The surface that the binder covers, on a bacterial addiction module antitoxin, is made mostly of β-strands, with a short stretch of helix at one side. The binder is a nanobody, and its residues are numbered sequentially along the chain rather than by an antibody scheme. Every structure and outcome here is a model's prediction, untested by experiment.

Target sequence: MRELIWTHRALKRLDDIADFIARDNPVRAQTFVTELRNKLEVLRTQPLGRSGRVFGTKELVLHPNYLAVYRIKGDQVQVLTILHTAQNK

Starting nanobody: QVQLVESGGGLVQPGGSLRLSCAASGFTFSDAIMYWVRQAPGKGPEWLSHMTGIDGSTKYTDSVKGRFTISRDNAKNTLYLQMNSLKPDDTAVYYCVADLLTPDDDDYWGQGTQVTVSS

This is the structural model for those sequences.
């Protein structure tokens, strides 16, 4: 099982997503972010997703609107950022 | 520019202790994964221990677990390796390495400090 490493950039992106949702629905903000985090936990055992735009990275769709960019490095899965899918062209 | 400067190496007898330091600059120290790596003569590098930046989680390779302790002082931008119960097999150059977790996937290495364990 690989170590899941969060970057400051990826955590900031999660916080931004939670803040956006929480303006209208704080409970949904919490459950949504938890769902995204839980999907990333699978990466400890399974390198899901597709090859990323940056060499050496992979991309996993977490939700129709969001994807994670990550890298496997040794025994680590490094979550580099979370992007909005419509903006990642 | 990223700089990593190791210190605290030296000659020590078997069973002895040393504390290595790595002074870091040129990046946000608390965001990086910091590693200790050693390389003995004629051998490849051995990745001994690391400490994650955000939550400070630590991991150790089996050969040093229980004898070596990685720690840091974020206020001083300094990484430490406390080495106890040293053995001749611990003789190596010890390097501090930083992974800044950027997309370009560059690791930054210090120049190393020599540790020699001999009677």
């Amino acid at each position: 099982m690989r170590e899941l490493i969060w970057t400051h950039r990826a955590l900031k992106r999660l916080d931004d997503i939670a803040d956006f949702i929480a303006r209208d629905n704080p409970v949904r903000a919490q459950t949504f972010v938890t769902e995204l985090r839980n999907k990333l936990e699978v990466l400890r055992t399974q390198p899901l997703g597709r090859s990323g735009r940056v060499f050496g990275t992979k991309e996993l769709v977490l939700h129709p609107n969001y994807l994670a960019v990550y890298r496997i490095k040794g025994d680590q899965v490094q979550v580099l950022t979370i992007l909005h899918t419509a903006q990642n062209k | 520019q990223v700089q990593l400067v190791e210190s605290g190496g030296g000659l020590v007898q078997p069973g002895g202790s040393l504390r290595l330091s790595c002074a870091a600059s040129g990046f946000t120290f608390s965001d990086a994964i910091m590693y200790w790596v050693r390389q003995a003569p004629g051998k490849g590098p051995e990745w001994l221990s690391h400490m994650t930046g955000i939550d400070g989680s630590t991991k150790y390779t089996d050969s040093v677990k229980g004898r070596f302790t990685i720690s840091r002082d974020n206020a001083k931008n300094t990484l430490y390796l406390q080495m106890n119960s040293l053995k001749p097999d611990d003789t190596a150059v010890y390097y501090c390495v930083a992974d800044l977790l950027t997309p370009d996937d560059d690791d930054y290495w210090g120049q190393g400090t020599q540790v020699t364990v001999s009677s």

At the start, the nanobody's CDR1 and CDR2 reach the target's E3, I5, Q76 and the segment from W6 to L11, while CDR3 lies against the target's T7, R71, K73 and Q78. Each variant is compared with the working design, the best so far.

With K59R in CDR2, predicted binding holds steady. The binder's lysine packs against the target's E3, and arginine does the same. Both are long and positively charged, so the exchange probably offers E3 little that is new. The lysine stays.

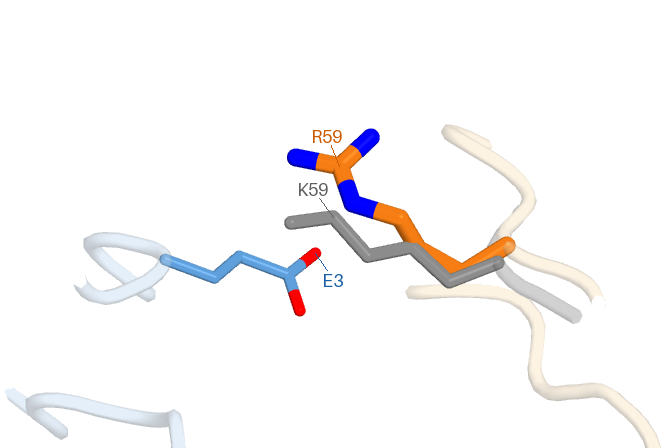
K59R beside the target's E3, with the old side chain in gray, the new one in orange and target residues in blue. Each close-up shows one of several predicted models, with close polar atoms joined by dashes; the text counts only contacts that most of the models share.

The modelled outcome of I54T, also in CDR2, is no real change. Isoleucine rests on the target's W6, T7, H8 and L11. Threonine keeps these contacts and adds a hydrogen bond to the backbone of W6, which may only repay the cost of taking a hydroxyl out of water. The mutation is not kept.

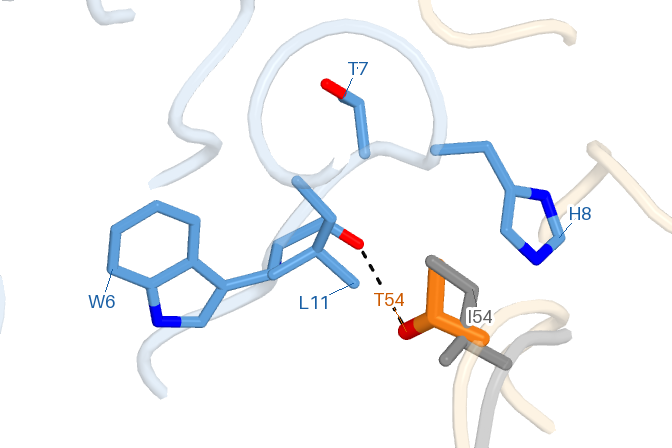
I54T with the target's W6, T7, H8 and L11.

Predicted affinity following S57P in CDR2 and D99E in CDR3 turns out far lower. The binder's S57 only grazes the target's E3, whereas D99 forms a salt bridge with K73 and a hydrogen bond with Q78. The variant cannot be placed confidently on the target. Proline may distort CDR2, or glutamate may overreach its partners, but the two effects cannot be separated.

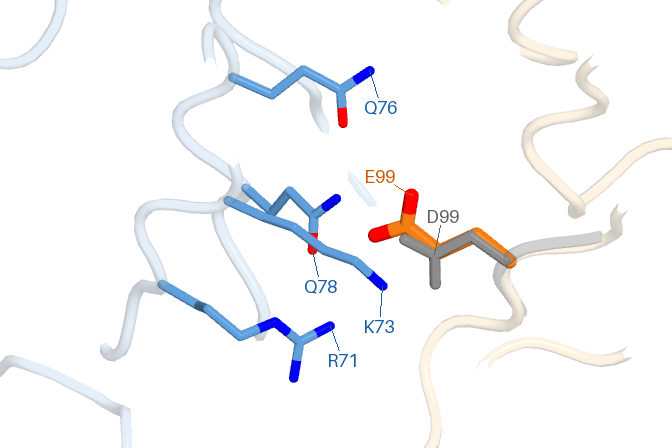
D99E near the target's R71, K73, Q76 and Q78, with the variant laid onto the earlier pose.

When CDR3 takes P103Y, binding rises in the model. Proline only brushes the target's V54, R71 and L80, while tyrosine packs against its V54, T57 and L80. The broad ring seems to cover a largely nonpolar patch that proline is too compact to use. This variant becomes the working design.

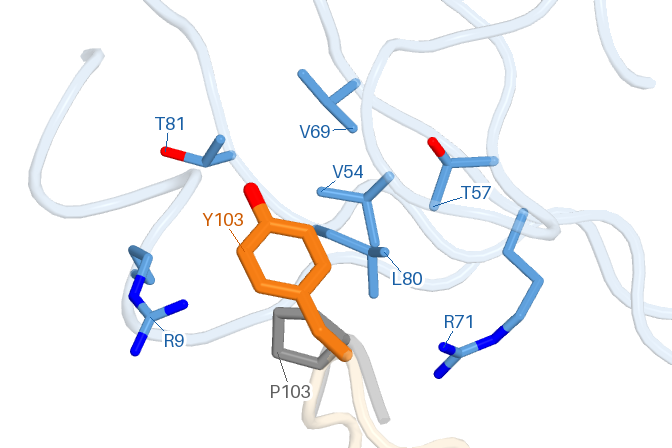
P103Y among the target's R9, V54, T57, V69, R71, L80 and T81.

The computed result of D31L in CDR1 with L101R in CDR3 is a large loss. In the working design, D31 lies against the target's H8, and L101 against I5, T7 and Q78. The variant has no reliable pose. Arginine plausibly suits the leucine's uncharged seat poorly, especially with the target's R71 nearby, although D31L could also be responsible.

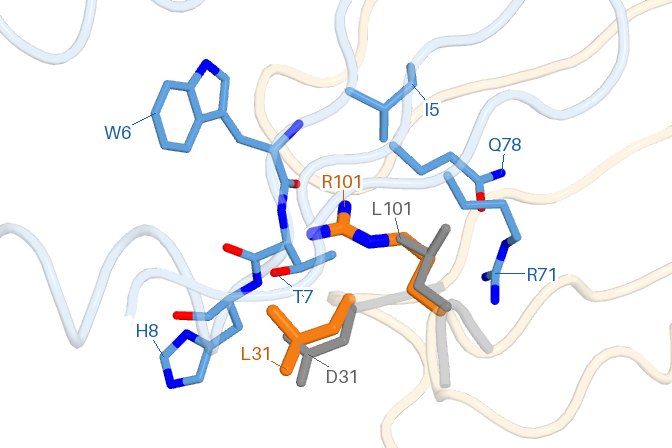
L101R and D31L, laid onto the earlier pose, with the target's I5, W6, T7, H8, R71 and Q78.

Affinity after Y35F is predicted to be far lower. The binder's tyrosine makes a hydrogen bond to the target's Q76, while phenylalanine scarcely reaches that residue. Since the side chains differ only by a hydroxyl, this bond appears to be an important anchor.

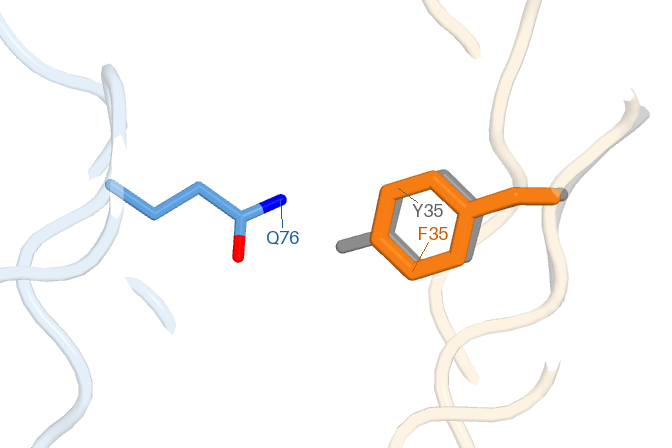
Y35F beside the target's Q76.

With D31N, modelled binding stays level. Asparagine packs on the target's H8 as aspartate does, which suggests that this contact does not need a negative charge. The aspartate is retained.

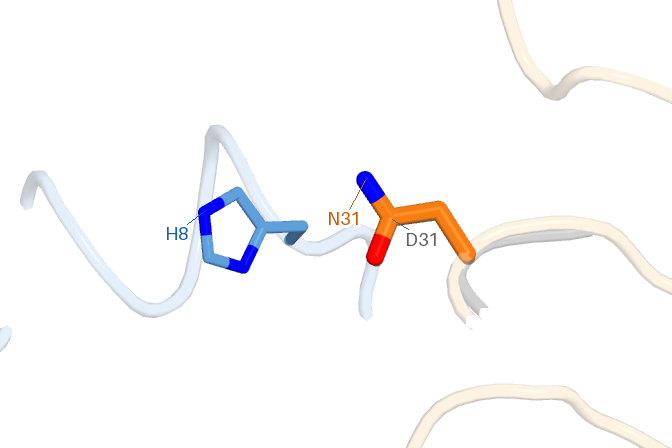
D31N beside the target's H8.

Combining D99E and D107K in CDR3 brings a large predicted loss. Glutamate preserves the salt bridge to the target's K73 and the hydrogen bond to Q78. At binder position 107, however, a salt bridge with K73 gives way to two positive charges side by side, and the binder's L101 also loses contact with the target's I5. Repulsion is the likeliest explanation, though neither mutation is tried alone.

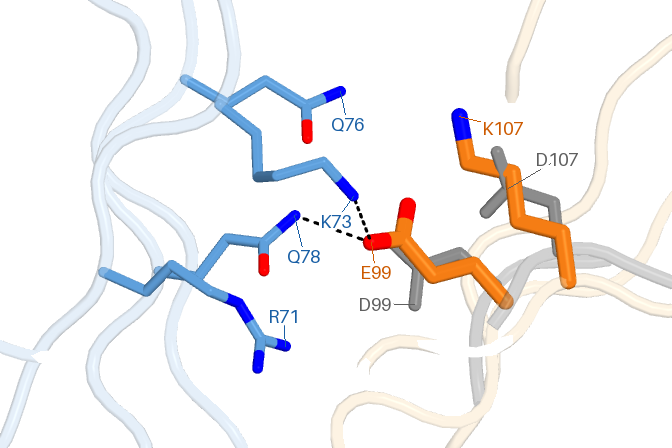
D99E and D107K with the target's R71, K73, Q76 and Q78.

Computed affinity following D105P in CDR3 turns out higher. Aspartate packs against the target's R71 and K73 and forms salt bridges with both. Proline gives up the charge pairing but still packs on R71, and its backbone hydrogen-bonds to K73. The backbone of the binder's Y103 also gains a hydrogen bond to R71. Proline may hold the loop in a shape that presents its main chain well, a benefit that could outweigh the salt bridges. The mutation joins P103Y in the working design.

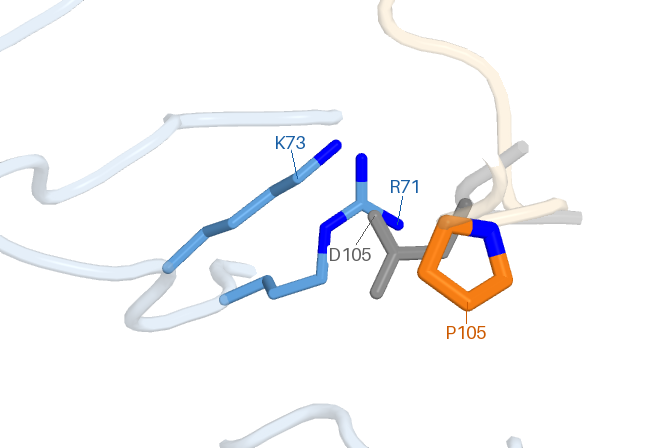
D105P with the target's R71 and K73.

With the neighboring mutation D104P, predicted binding drops sharply. Aspartate has only a glancing contact with the target's R71. Proline packs on the target's V54, and the interface rearranges: the binder's Y35 and W47 meet K73, and its H50 hydrogen-bonds to Q76. Meanwhile, the binder's T102 loses its backbone bond to R71, its Y103 leaves the target's T57, and its I54 leaves L11. Consecutive prolines may force CDR3 into a shape that shifts the whole nanobody.

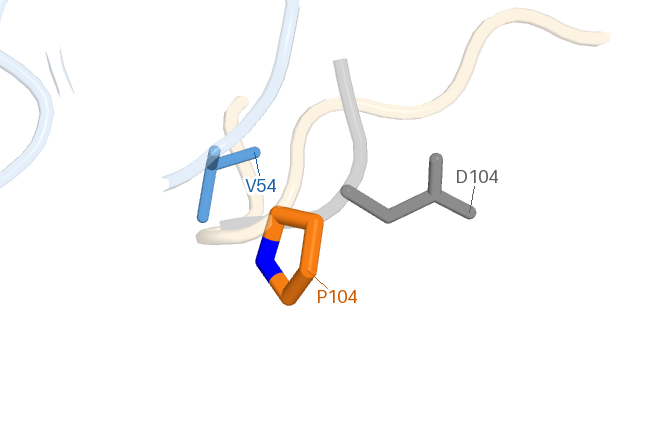
D104P near the target's V54, with the old binder laid onto the new pose.

The outcome of K59R on this working design is essentially no change in predicted binding. Arginine packs on the target's E3 as lysine does, but now also approaches the like charge of the target's R44. Its extra reach brings no evident benefit, and lysine remains.

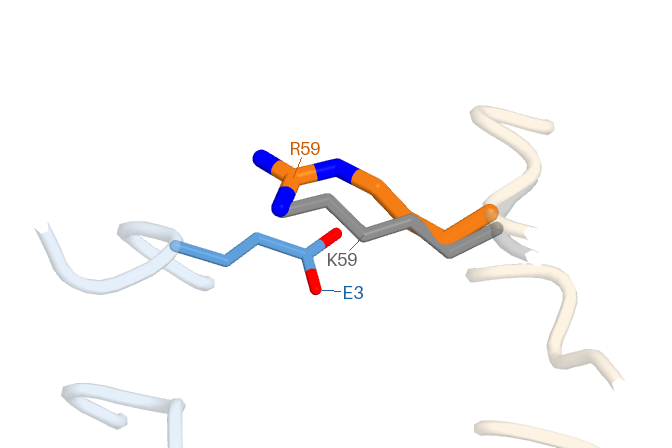
K59R with the target's E3.

Modelled affinity following I54S together with K59R is about the same. Serine trades isoleucine's packing on the target's T7, H8 and L11 for a hydrogen bond to the W6 backbone. Arginine adds a salt bridge to E3, though it is still close to R44. Elsewhere, the binder's D31 and L101 slip away from H8 and I5, respectively. The polar gains may offset the lost packing, and neither mutation is adopted.

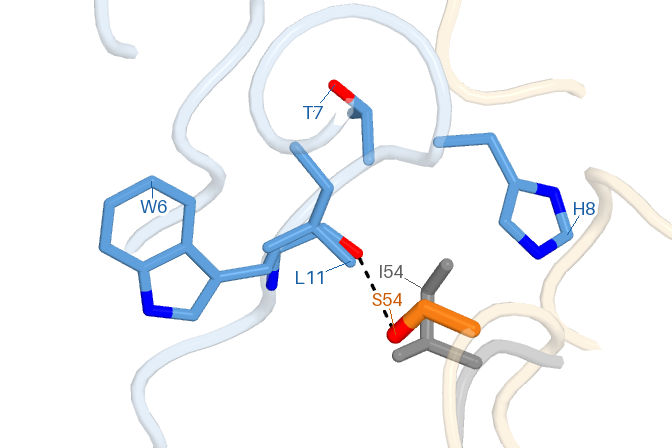
I54S with the target's W6, T7, H8 and L11.

With S30I in CDR1 and T52I in CDR2, binding rises in the prediction. The serine hardly meets the target's H8, and its replacement has no consistent partner. At binder position 52, a threonine that skims the target's E3 and I5 becomes an isoleucine packed on I5. This nonpolar contact is the more plausible source of the gain, which comes despite the loss of a hydrogen bond between the binder's D31 and H8. Neither mutation is isolated, and both enter the working design.

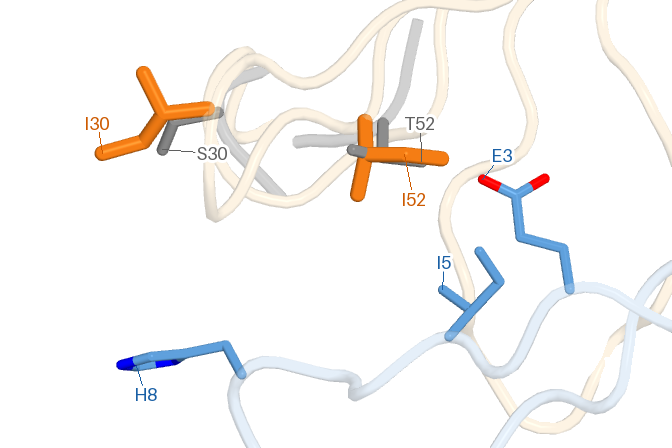
T52I and S30I with the target's E3, I5 and H8.

The predicted effect of D99S with L101Y is a large loss. The mutations replace the aspartate that holds the target's K73 and Q78 and the leucine that rests on I5, T7 and Q78. No dependable pose emerges, so there are no new contacts to read. Serine cannot form the salt bridge and tyrosine may crowd the leucine's site, and either could account for the result.

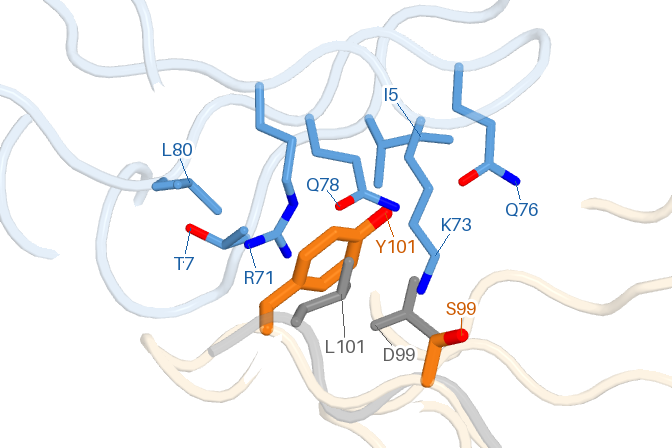
L101Y and D99S, laid onto the earlier pose, with the target's I5, T7, R71, K73, Q76, Q78 and L80.

Affinity following I54R and Y103I is computed to be far lower. Arginine keeps isoleucine's contact with the target's H8, adds a hydrogen bond to it and reaches L11. At binder position 103, tyrosine by now spans the target's V54, T57, V69 and L80, whereas isoleucine retains only V54 and the backbone bond to R71. The binder's P105 also stops packing on R71. Uncovering the patch probably does the damage, although the arginine may contribute.

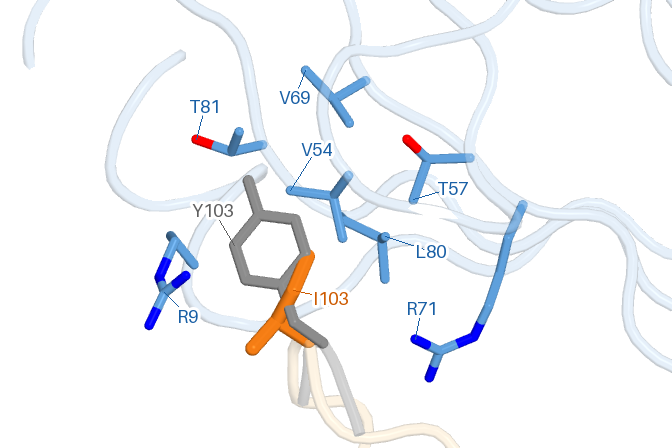
Y103I among the target's R9, V54, T57, V69, R71, L80 and T81.

With Y103P and P105D, which restore the starting CDR3, modelled binding falls steeply. Aspartate recovers its salt bridges to the target's R71 and K73, but the backbone bonds from both binder positions disappear. Proline only grazes the target's R9 and R71, abandoning the patch that tyrosine covers, and the binder's L101 loses I5. The salt bridges seem unable to make up for these losses, in agreement with the earlier single mutations.

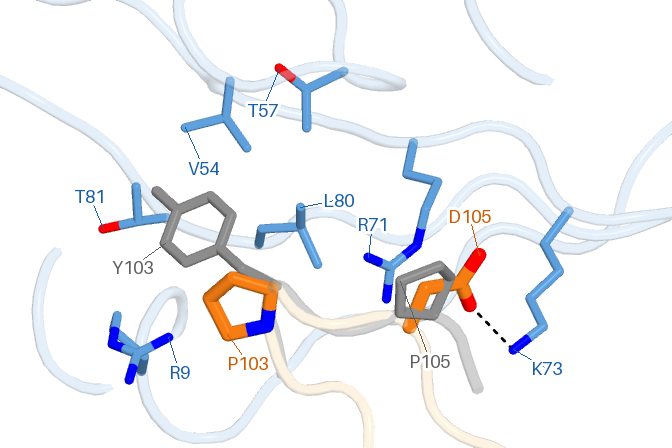
Y103P and P105D with the target's R9, V54, T57, R71, K73, L80 and T81.

The best design overall carries S30I, T52I, P103Y and D105P. It is predicted to bind far better than the starting nanobody, and its interface is modelled with confidence.

Final nanobody: QVQLVESGGGLVQPGGSLRLSCAASGFTFIDAIMYWVRQAPGKGPEWLSHMIGIDGSTKYTDSVKGRFTISRDNAKNTLYLQMNSLKPDDTAVYYCVADLLTYDPDDYWGQGTQVTVSS

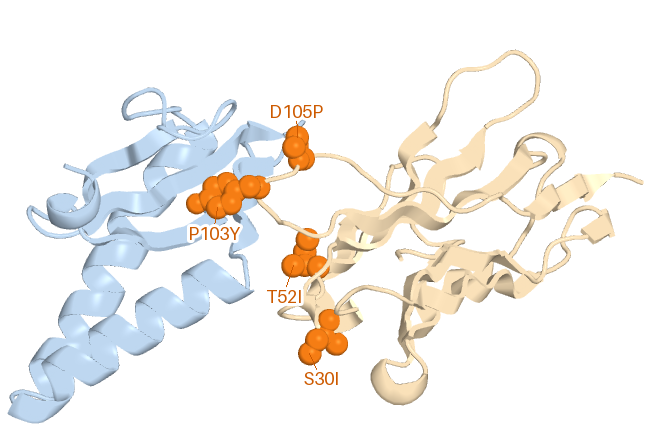
The whole final complex, with the target in pale blue, the binder in pale orange and the side chains that differ from the start as orange spheres.

For this target, the predictions favor nonpolar packing held in place by well-positioned hydrogen bonds. The patch formed by the target's V54, T57, V69 and L80 suits a broad aromatic side chain, tyrosine, at binder position 103. The target's I5 suits aliphatic partners, supplied by the binder's I33, I52 and L101. Its Q76 calls for the hydroxyl of the binder's Y35. Its R71 and K73 are best met by the backbone of binder residues 102, 103 and 105, with proline at 105, while D99 and D107 keep their salt bridges to K73. There is more latitude at binder positions 31 (aspartate or asparagine), 54 (isoleucine, threonine or serine) and 59 (lysine or arginine).

The predictions argue against removing the Y35 hydroxyl, shrinking the binder's residue 103, or placing proline at 104 next to the one at 105. On the weaker evidence of paired mutations, they also discourage a positive charge facing the target's K73, replacement of the binder's D99, and a charged or bulkier side chain in place of its L101.